User: The target is a CheY-like response regulator receiver domain protein from Novosphingobium.

Target sequence: MTATIKEPPLVLVVEDGLLVAMAIEDALLERGFGVQVATTLARAEEIITQNLPQAALLDLQLPDGHSVELARRLHEAGCRVAISSALDSGEVFESCHFAARFGKPASPDLLADWVASVTDAGMPNPACPSPGTG

Starting nanobody, numbered sequentially along the chain: QVQLVESGGGLVQAGGSLRLSCAASGSIFSNNVMGWYRQAPGKQRELVAAIDDEGSTYYADSVKGRFTISRDNAKNTVYLQMNSLKPGDTAVYYCNLYDSEDDIVDSYWGQGTQVTVSS

Predicted structure:
């Protein structure tokens, strides 16, 4: 076997606009993160079951619903969560006060900088909870 | 399976222009983005420009106003018009297809084409 390679911290991006997702992924990869992208809430749930991310960047509105419940569960599991929304989505967003909020359109660099500031790349952080806790 | 073939790279004087092309073939889903990344020696690959199947575009700040991306959906071909080239644009340019199947995203890559801008 070759030398052990440390796995990069995982960031989940849930975004149905592929152009936006591509730009966000590029900014995250540039900063040394691993990235998985889902275009629906259902697919994001499957990813989380297999591998809990250290941070998640969620679009508020997705083809199969709002990301509020997913955001809450990720937060309760210890994941750092940011939600991107249109400026006039305030009432829906009120139930996600624990999450960082970004108005659309949000700069991919701004989002990636936020991730770095709340995870291993920017500061000491606790180990992510294993599946089945919390 | 998807194959991507880049062309149009070369050597050009600073201030000059080049036009890159990339033809995609194989199983391509309707919801996709085609784009260009670049990688200079000793640097990470970076997204330069991208265009989705509806014609919406993205550009890196370093190329805005100088580069124009376009696509021909009938030919599954993407183009990058590169004007006012600078030595800092020197890199291998890679075509990318950013494609969604079953709500998960995968990337497909070409072999790259060299662009060299002399001062």
């Amino acid at each position: 076997m070759t030398a052990t390679i440390k796995e990069p911290p995982l960031v989940l991006v849930v975004e149905d606009g592929l152009l936006v997702a591509m730009a966000i992924e590029d900014a995250l990869l540039e900063r040394g993160f691993g990235v998985q992208v889902a275009t629906t809430l259902a697919r994001a749930e499957e990813i989380i079951t297999q591998n809990l991310p250290q941070a998640a960047l969620l679009d508020l509105q997705l083809p199969d619903g709002h990301s509020v419940e997913l955001a809450r569960r990720l937060h309760e599991a210890g994941c750092r969560v940011a939600i991107s929304s249109a400026l006039d989505s305030g009432e829906v967003f009120e139930s996600c006060h624990f999450a960082a909020r970004f108005g659309k359109p949000a700069s991919p660099d701004l989002l990636a900088d936020w991730v770095a500031s709340v995870t291993d790349a920017g500061m000491p952080n606790p180990a992510c909870p294993s599946p089945g806790t919390g | 399976q998807v194959q991507l073939v880049e062309s149009g790279g070369g050597l050009v004087q600073a201030g000059g222009s080049l036009r890159l092309s990339c033809a995609a073939s194989g199983s391509i889903f309707s919801n996709n983005v085609m784009g260009w990344y670049r990688q200079a020696p000793g640097k990470q690959r970076e997204l330069v420009a991208a265009i989705d199947d509806e014609g919406s575009t993205y550009y890196a700040d370093s190329v805005k106003g100088r580069f124009t991306i376009s696509r021909d959906n009938a030919k599954n071909t993407v183009y990058l018009q590169m004007n006012s080239l600078k030595p800092g644009d020197t890199a291998v340019y890679y075509c990318n297809l950013y494609d969604s199947e079953d709500d998960i995203v995968d990337s497909y890559w070409g072999q790259g084409t060299q662009v060299t801008v002399s001062s």

Reply: The structures and changes in binding described here are all predictions, not measurements.

User: What do the binder edits D53I and S100D do?

Reply: Asp53 in CDR2 has no stable target contact, while Ser100 in CDR3 rests against target Leu18. The pair gives a predicted gain and is carried forward. Asp100 keeps that contact and hydrogen-bonds to target Thr39, though binder Asp103 loses one bond there. Ile53 finds no partner, so Asp100 is the likelier contributor, but neither edit is isolated.

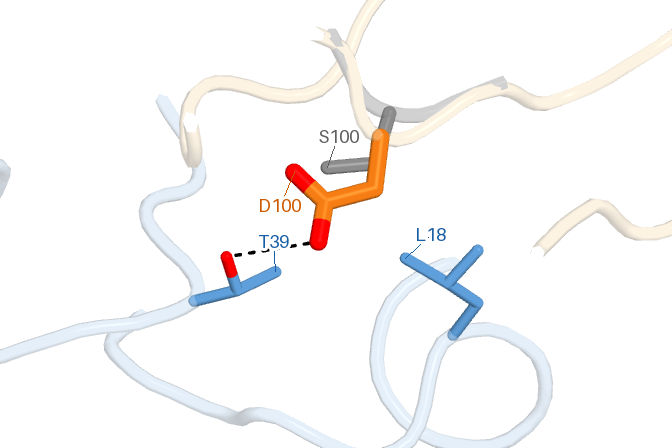
S100D is shown beside target Leu18 and Thr39, with the old side chain gray, the new one orange and target residues blue. Throughout, dashed lines are the polar contacts of just the one model drawn; the text counts only contacts that most of the models share.

User: What about D102E?

Reply: Asp102 in CDR3 only grazes target Arg43. Predicted binding is essentially unchanged, so Asp102 stays. The longer glutamate has the same charge and the same marginal contact.

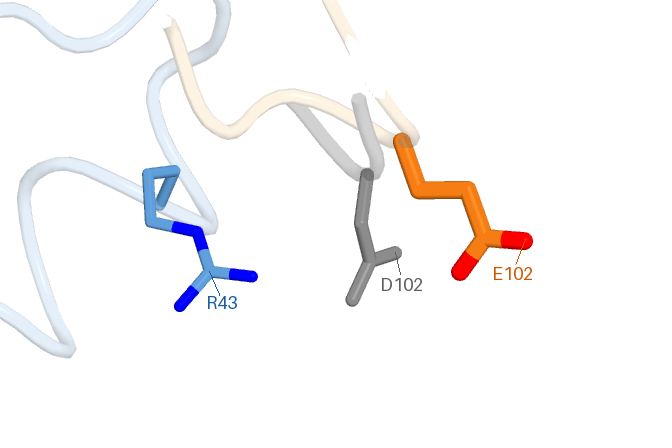
D102E is shown near target Arg43.

User: And N32V with D102Y?

Reply: Asn32 in CDR1 brushes target Leu18, as Asp102 does target Arg43. The variant brings a large predicted loss. Val32 remains peripheral, and Tyr102 has no lasting contact, changes too small to explain the result.

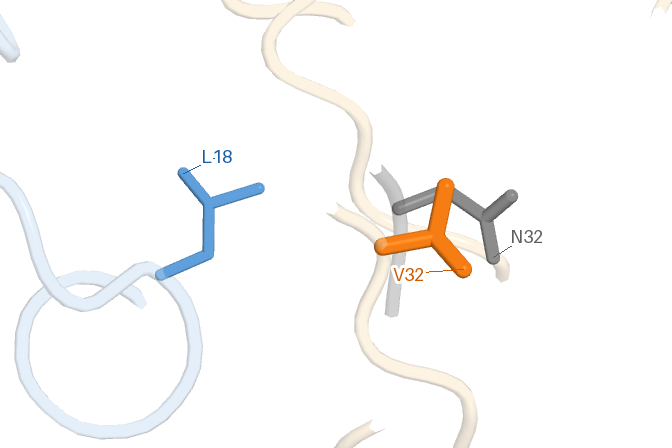
N32V is shown near target Leu18.

User: How does F29S fare?

Reply: Phe29 in CDR1 makes no consistent contact with the target. Predicted binding is stronger, making this the best design so far. Ser29 makes none either, but binder Gln44 gains contact with target Glu30 and binder Asp52 with target Leu19, while binder Tyr58 draws back from target Leu19 and Ala23. The effect may be indirect, through loop shape.

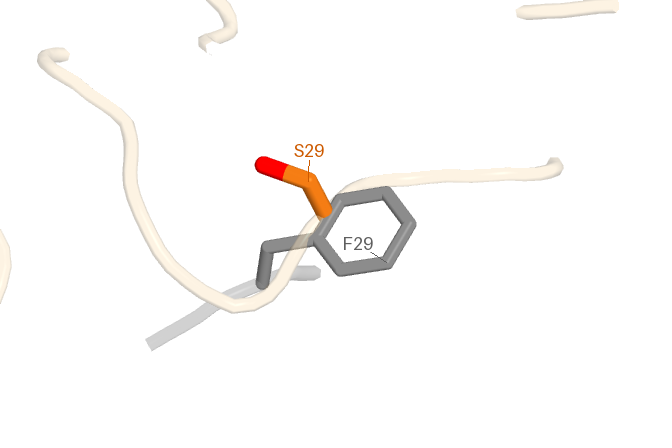
F29S is shown with no target residue close enough to draw.

User: What happens with Y98W and V105N?

Reply: In CDR3, Tyr98 lies against the target helix at Leu18, Ala21 and Met22, hydrogen-bonding to Glu25 and the Ala21 backbone. Binder Val105 nestles against the target's strand residue Val37, and their backbones pair. The combination is computed to be strongly unfavorable. Trp98 keeps the nonpolar contacts but loses both bonds, and Asn105 loses the pairing. Either change could be responsible.

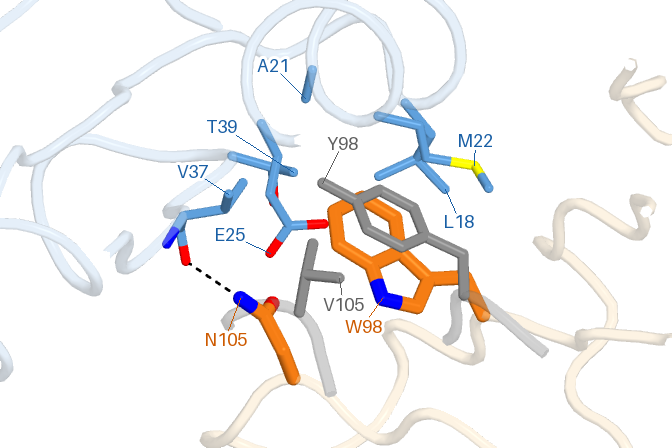
Y98W and V105N are shown with target Leu18, Ala21, Met22, Glu25 and Val37.

User: What does S56M do?

Reply: Ser56 in CDR2 just reaches target Leu19. The edit is computed to be neutral and is not kept. Methionine, though larger and more hydrophobic, makes no closer contact.

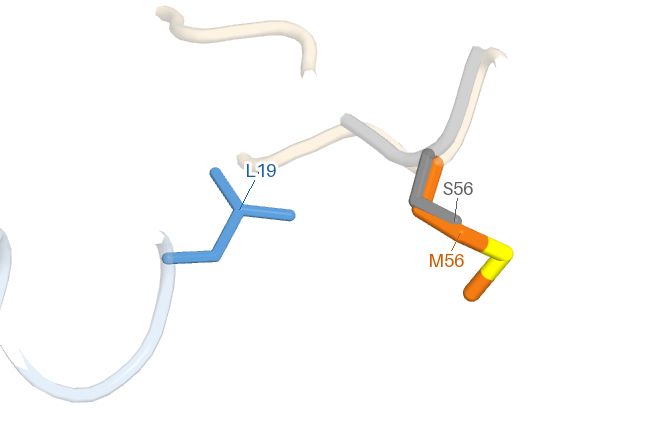
S56M is shown near target Leu19.

User: And V105Y?

Reply: Val105 holds target Val37 through packing and a backbone hydrogen bond. Predicted binding is much weaker. Tyr105 touches target Leu18, Ala21, Val37 and Thr39 and bonds to the Glu15 backbone. However, the Val37 pairing disappears, as does a bond from binder Asp103 to target Thr39. The ring may push CDR3 out of position.

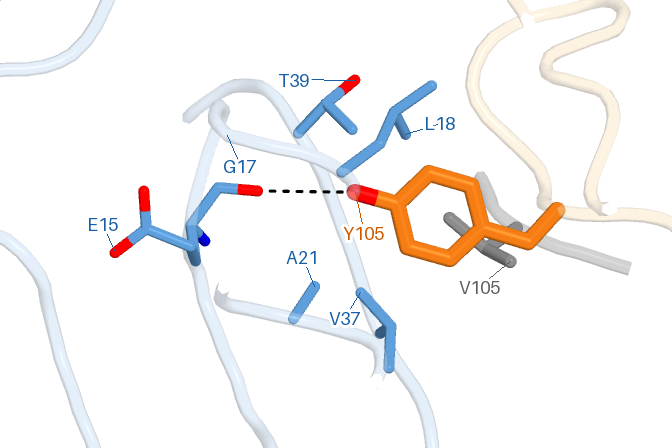
V105Y is shown among target Glu15, Leu18, Ala21, Val37 and Thr39.

User: How about A50L?

Reply: Ala50 in CDR2 sits against target Met22. By the model, this variant is less likely to bind. Leu50 additionally reaches target Leu19 and Ala23, but the binder's framework residues Tyr37 and Gln44 lose target Met22 and Glu30, respectively. The added bulk may tilt the framework away from the helix.

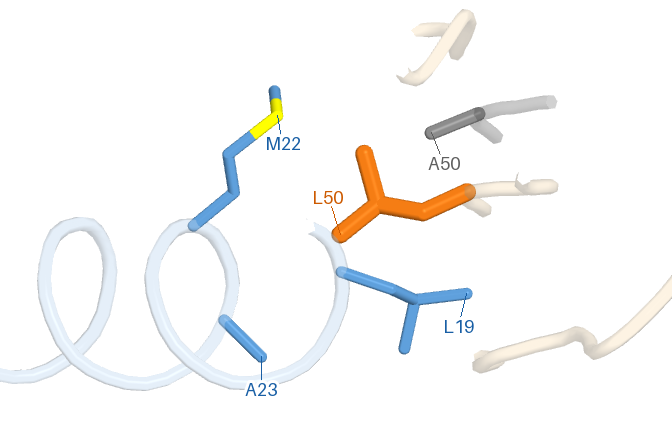
A50L is shown with target Leu19, Met22 and Ala23.

User: What comes of N31D?

Reply: Asn31 in CDR1 leans on target Leu18. Predicted binding holds level, and Asn31 stays. The similarly shaped aspartate keeps that contact, suggesting that its charge matters little here.

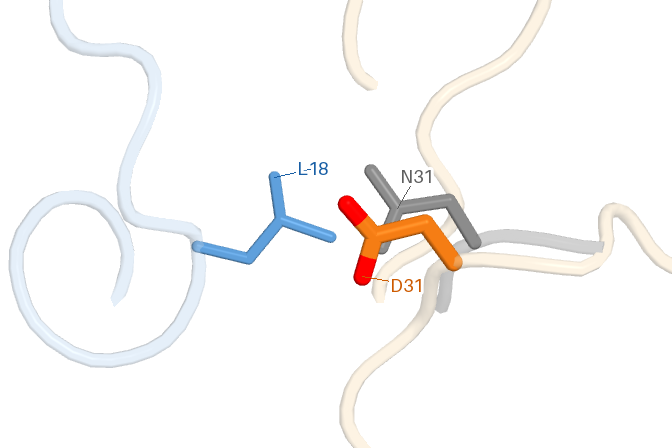
N31D is shown beside target Leu18.

User: And I53D with D100G?

Reply: Ile53 has no regular partner, while Asp100 touches target Leu18 and hydrogen-bonds to target Thr39. The result is a predicted loss. Asp53 picks up nothing, and Gly100 loses the bond and most of the Leu18 contact. This fits a useful role for Asp100, although position 53 again changes alongside it.

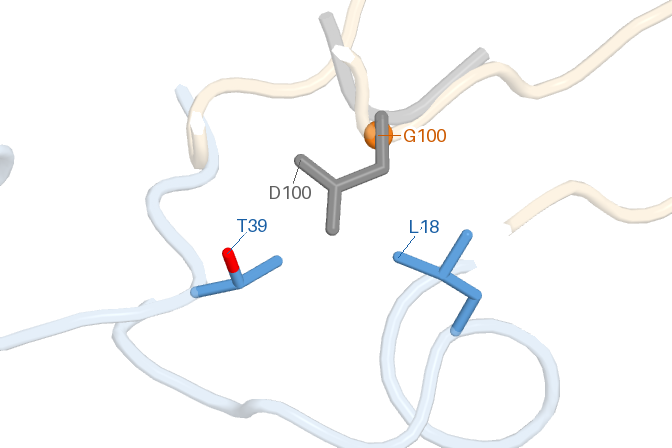
D100G is shown with target Leu18 and Thr39.

User: What do A50Y and D100Y do together?

Reply: Ala50 meets target Met22, and Asp100 spans target Leu18 and Thr39. The variant is far less likely to bind, by the model. No reliable arrangement of the complex emerges, so crowding by the two rings is only a guess.

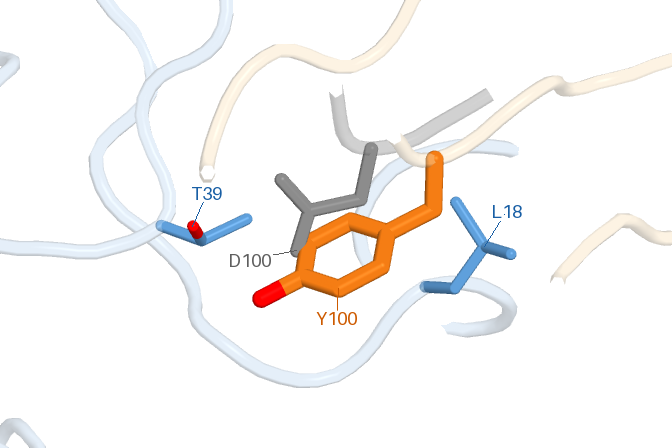
D100Y is shown with target Leu18 and Thr39.

User: What about Y98N with D103V?

Reply: Tyr98 engages the target helix, while Asp103 in CDR3 pairs backbones with target Thr39 and touches Thr40 and Arg43 beyond it. There is a large predicted loss. The binder cannot be placed with confidence. Removing the ring from the hydrophobic patch is a plausible cause, but the edits cannot be separated.

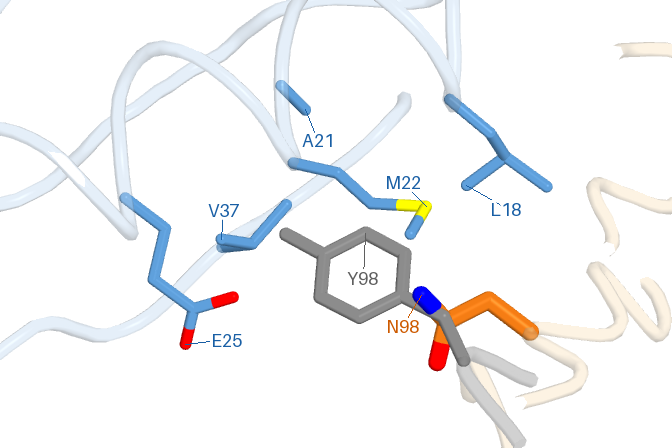
Y98N is shown with target Leu18, Ala21, Met22 and Glu25.

User: And A50R with Y98F?

Reply: Ala50 and Tyr98 both touch target Met22, and the tyrosine also bonds to target Ala21 and Glu25. This pair is computed to be highly unfavorable. Its placement is too uncertain to read contacts from. A long, charged arginine may fit poorly against the methionine, and phenylalanine lacks the hydrogen-bonding hydroxyl.

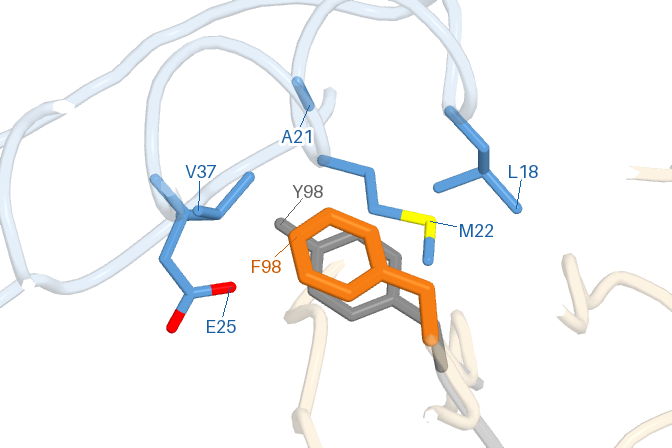
Y98F is shown with target Leu18, Ala21, Met22 and Glu25.

User: How do Y58R and D106Q fare?

Reply: Tyr58 in CDR2 now only skims target Leu19, and Asp106 in CDR3 has no persistent contact. Predicted binding is stronger, and both edits join the best design so far. Arg58 lies against target Ala23, while Gln106 stays unengaged. Binder Tyr37 gains a hydrogen bond to target Asp26, and binder Tyr98 one to the target's Met22 backbone, though binder Leu47 loses both of those residues. Each edit makes the binder less negative, which may suit this acidic helix.

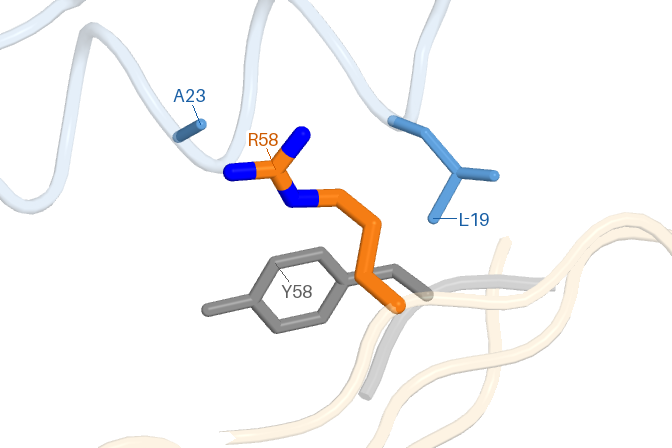
Y58R is shown with target Leu19 and Ala23.

User: What happens with S56K and Y98F?

Reply: Ser56 grazes target Leu19, and Tyr98 now bonds to target Ala21, Met22 and Glu25. Predicted binding is about the same, so neither edit is kept. Lys56 settles against target Leu19, while Phe98 retains the ring contacts without the bonds. The hydroxyl seems dispensable, unless lysine compensates, which points toward Arg50 in the earlier pairing with Y98F.

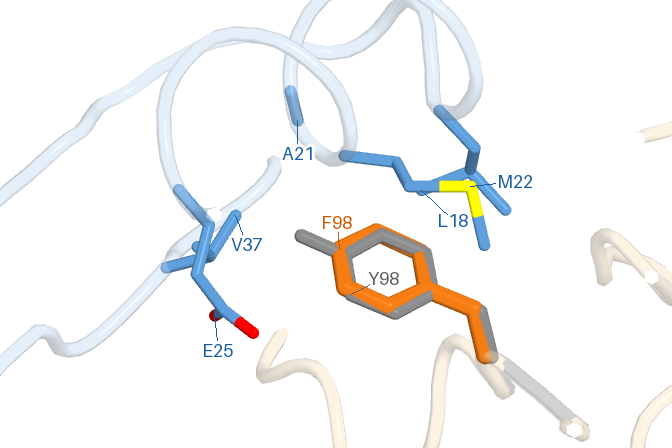
Y98F is shown beside target Leu18, Ala21, Met22 and Glu25.

User: And D102R with D103G?

Reply: The Asp102 backbone now bonds to target Arg43. Binder Asp103 bonds to target Thr39 and Thr40 and also touches Arg43. There is no clear predicted change, and both aspartates stay. Gly103 gives up the Thr40 and Arg43 contacts, but the backbone bonds at both positions survive, suggesting that the main chain matters most here.

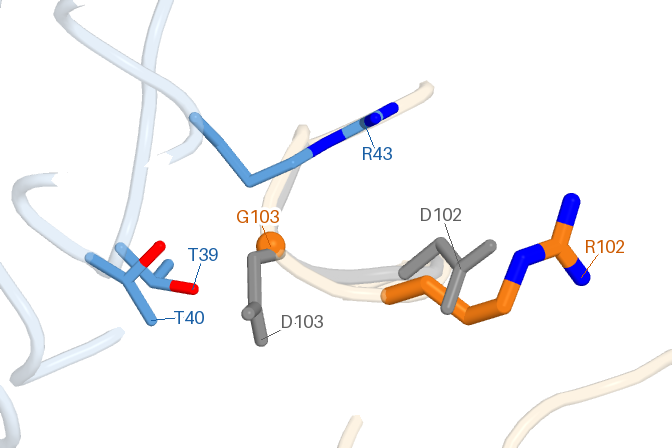
D102R and D103G are shown with target Thr39, Thr40 and Arg43.

User: What about D103N with V105F?

Reply: Asp103 and Val105 pair with the target backbone at Thr39 and Val37, respectively. Predicted binding is far weaker. Both pairings persist, and Phe105 also reaches target Leu18, Ala21 and Thr39. But binder Tyr98 loses its bonds to the helix backbone, and binder Asp100 loses target Leu18. As with V105Y, a ring may displace neighboring residues, though Asn103 could contribute.

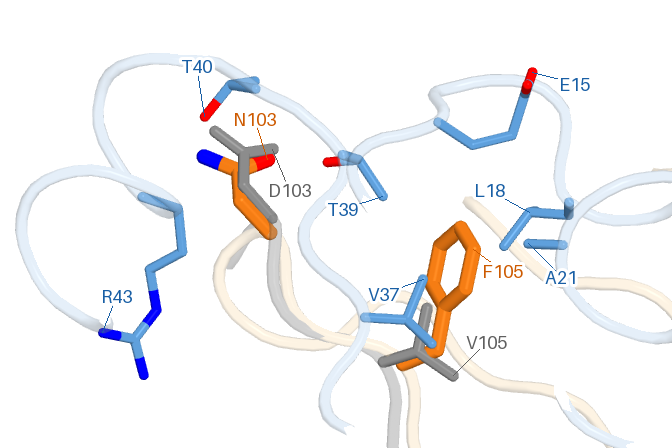
D103N and V105F are shown with target Leu18, Ala21, Val37, Thr39, Thr40 and Arg43.

User: Which design is best overall?

Reply: The one carrying F29S, D53I, Y58R, S100D and D106Q, which has a large predicted gain over the start and a confidently modelled interface.

Its sequence: QVQLVESGGGLVQAGGSLRLSCAASGSISSNNVMGWYRQAPGKQRELVAAIDIEGSTRYADSVKGRFTISRDNAKNTVYLQMNSLKPGDTAVYYCNLYDDEDDIVQSYWGQGTQVTVSS

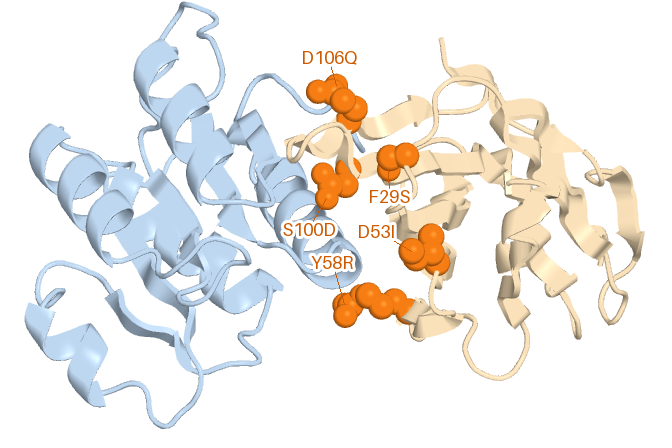
The final complex is shown with the target pale blue, the binder pale orange and side chains that differ from the start as orange spheres.

User: What does this target want from a binder?

Reply: The predictions favor nonpolar cover for the target's Leu18, Leu19, Ala21 and Met22, supplied by binder Val33, a small Ala50 and a tyrosine or perhaps phenylalanine at 98. They also favor backbone pairing from binder positions 103 and 105 to target Thr39 and Val37, with some side-chain freedom at 103 but a compact valine at 105.

Around that core, the preferred binder has Ser29, an Asp100 that bonds to target Thr39, and the less acidic combination of Arg58 and Gln106, though only the serine is tested alone. The predictions argue against bulk at binder position 50, aromatic rings at 105 and, less certainly, tryptophan or asparagine at 98. A larger side chain can touch more of the target and still weaken predicted binding, apparently by disturbing contacts already in place.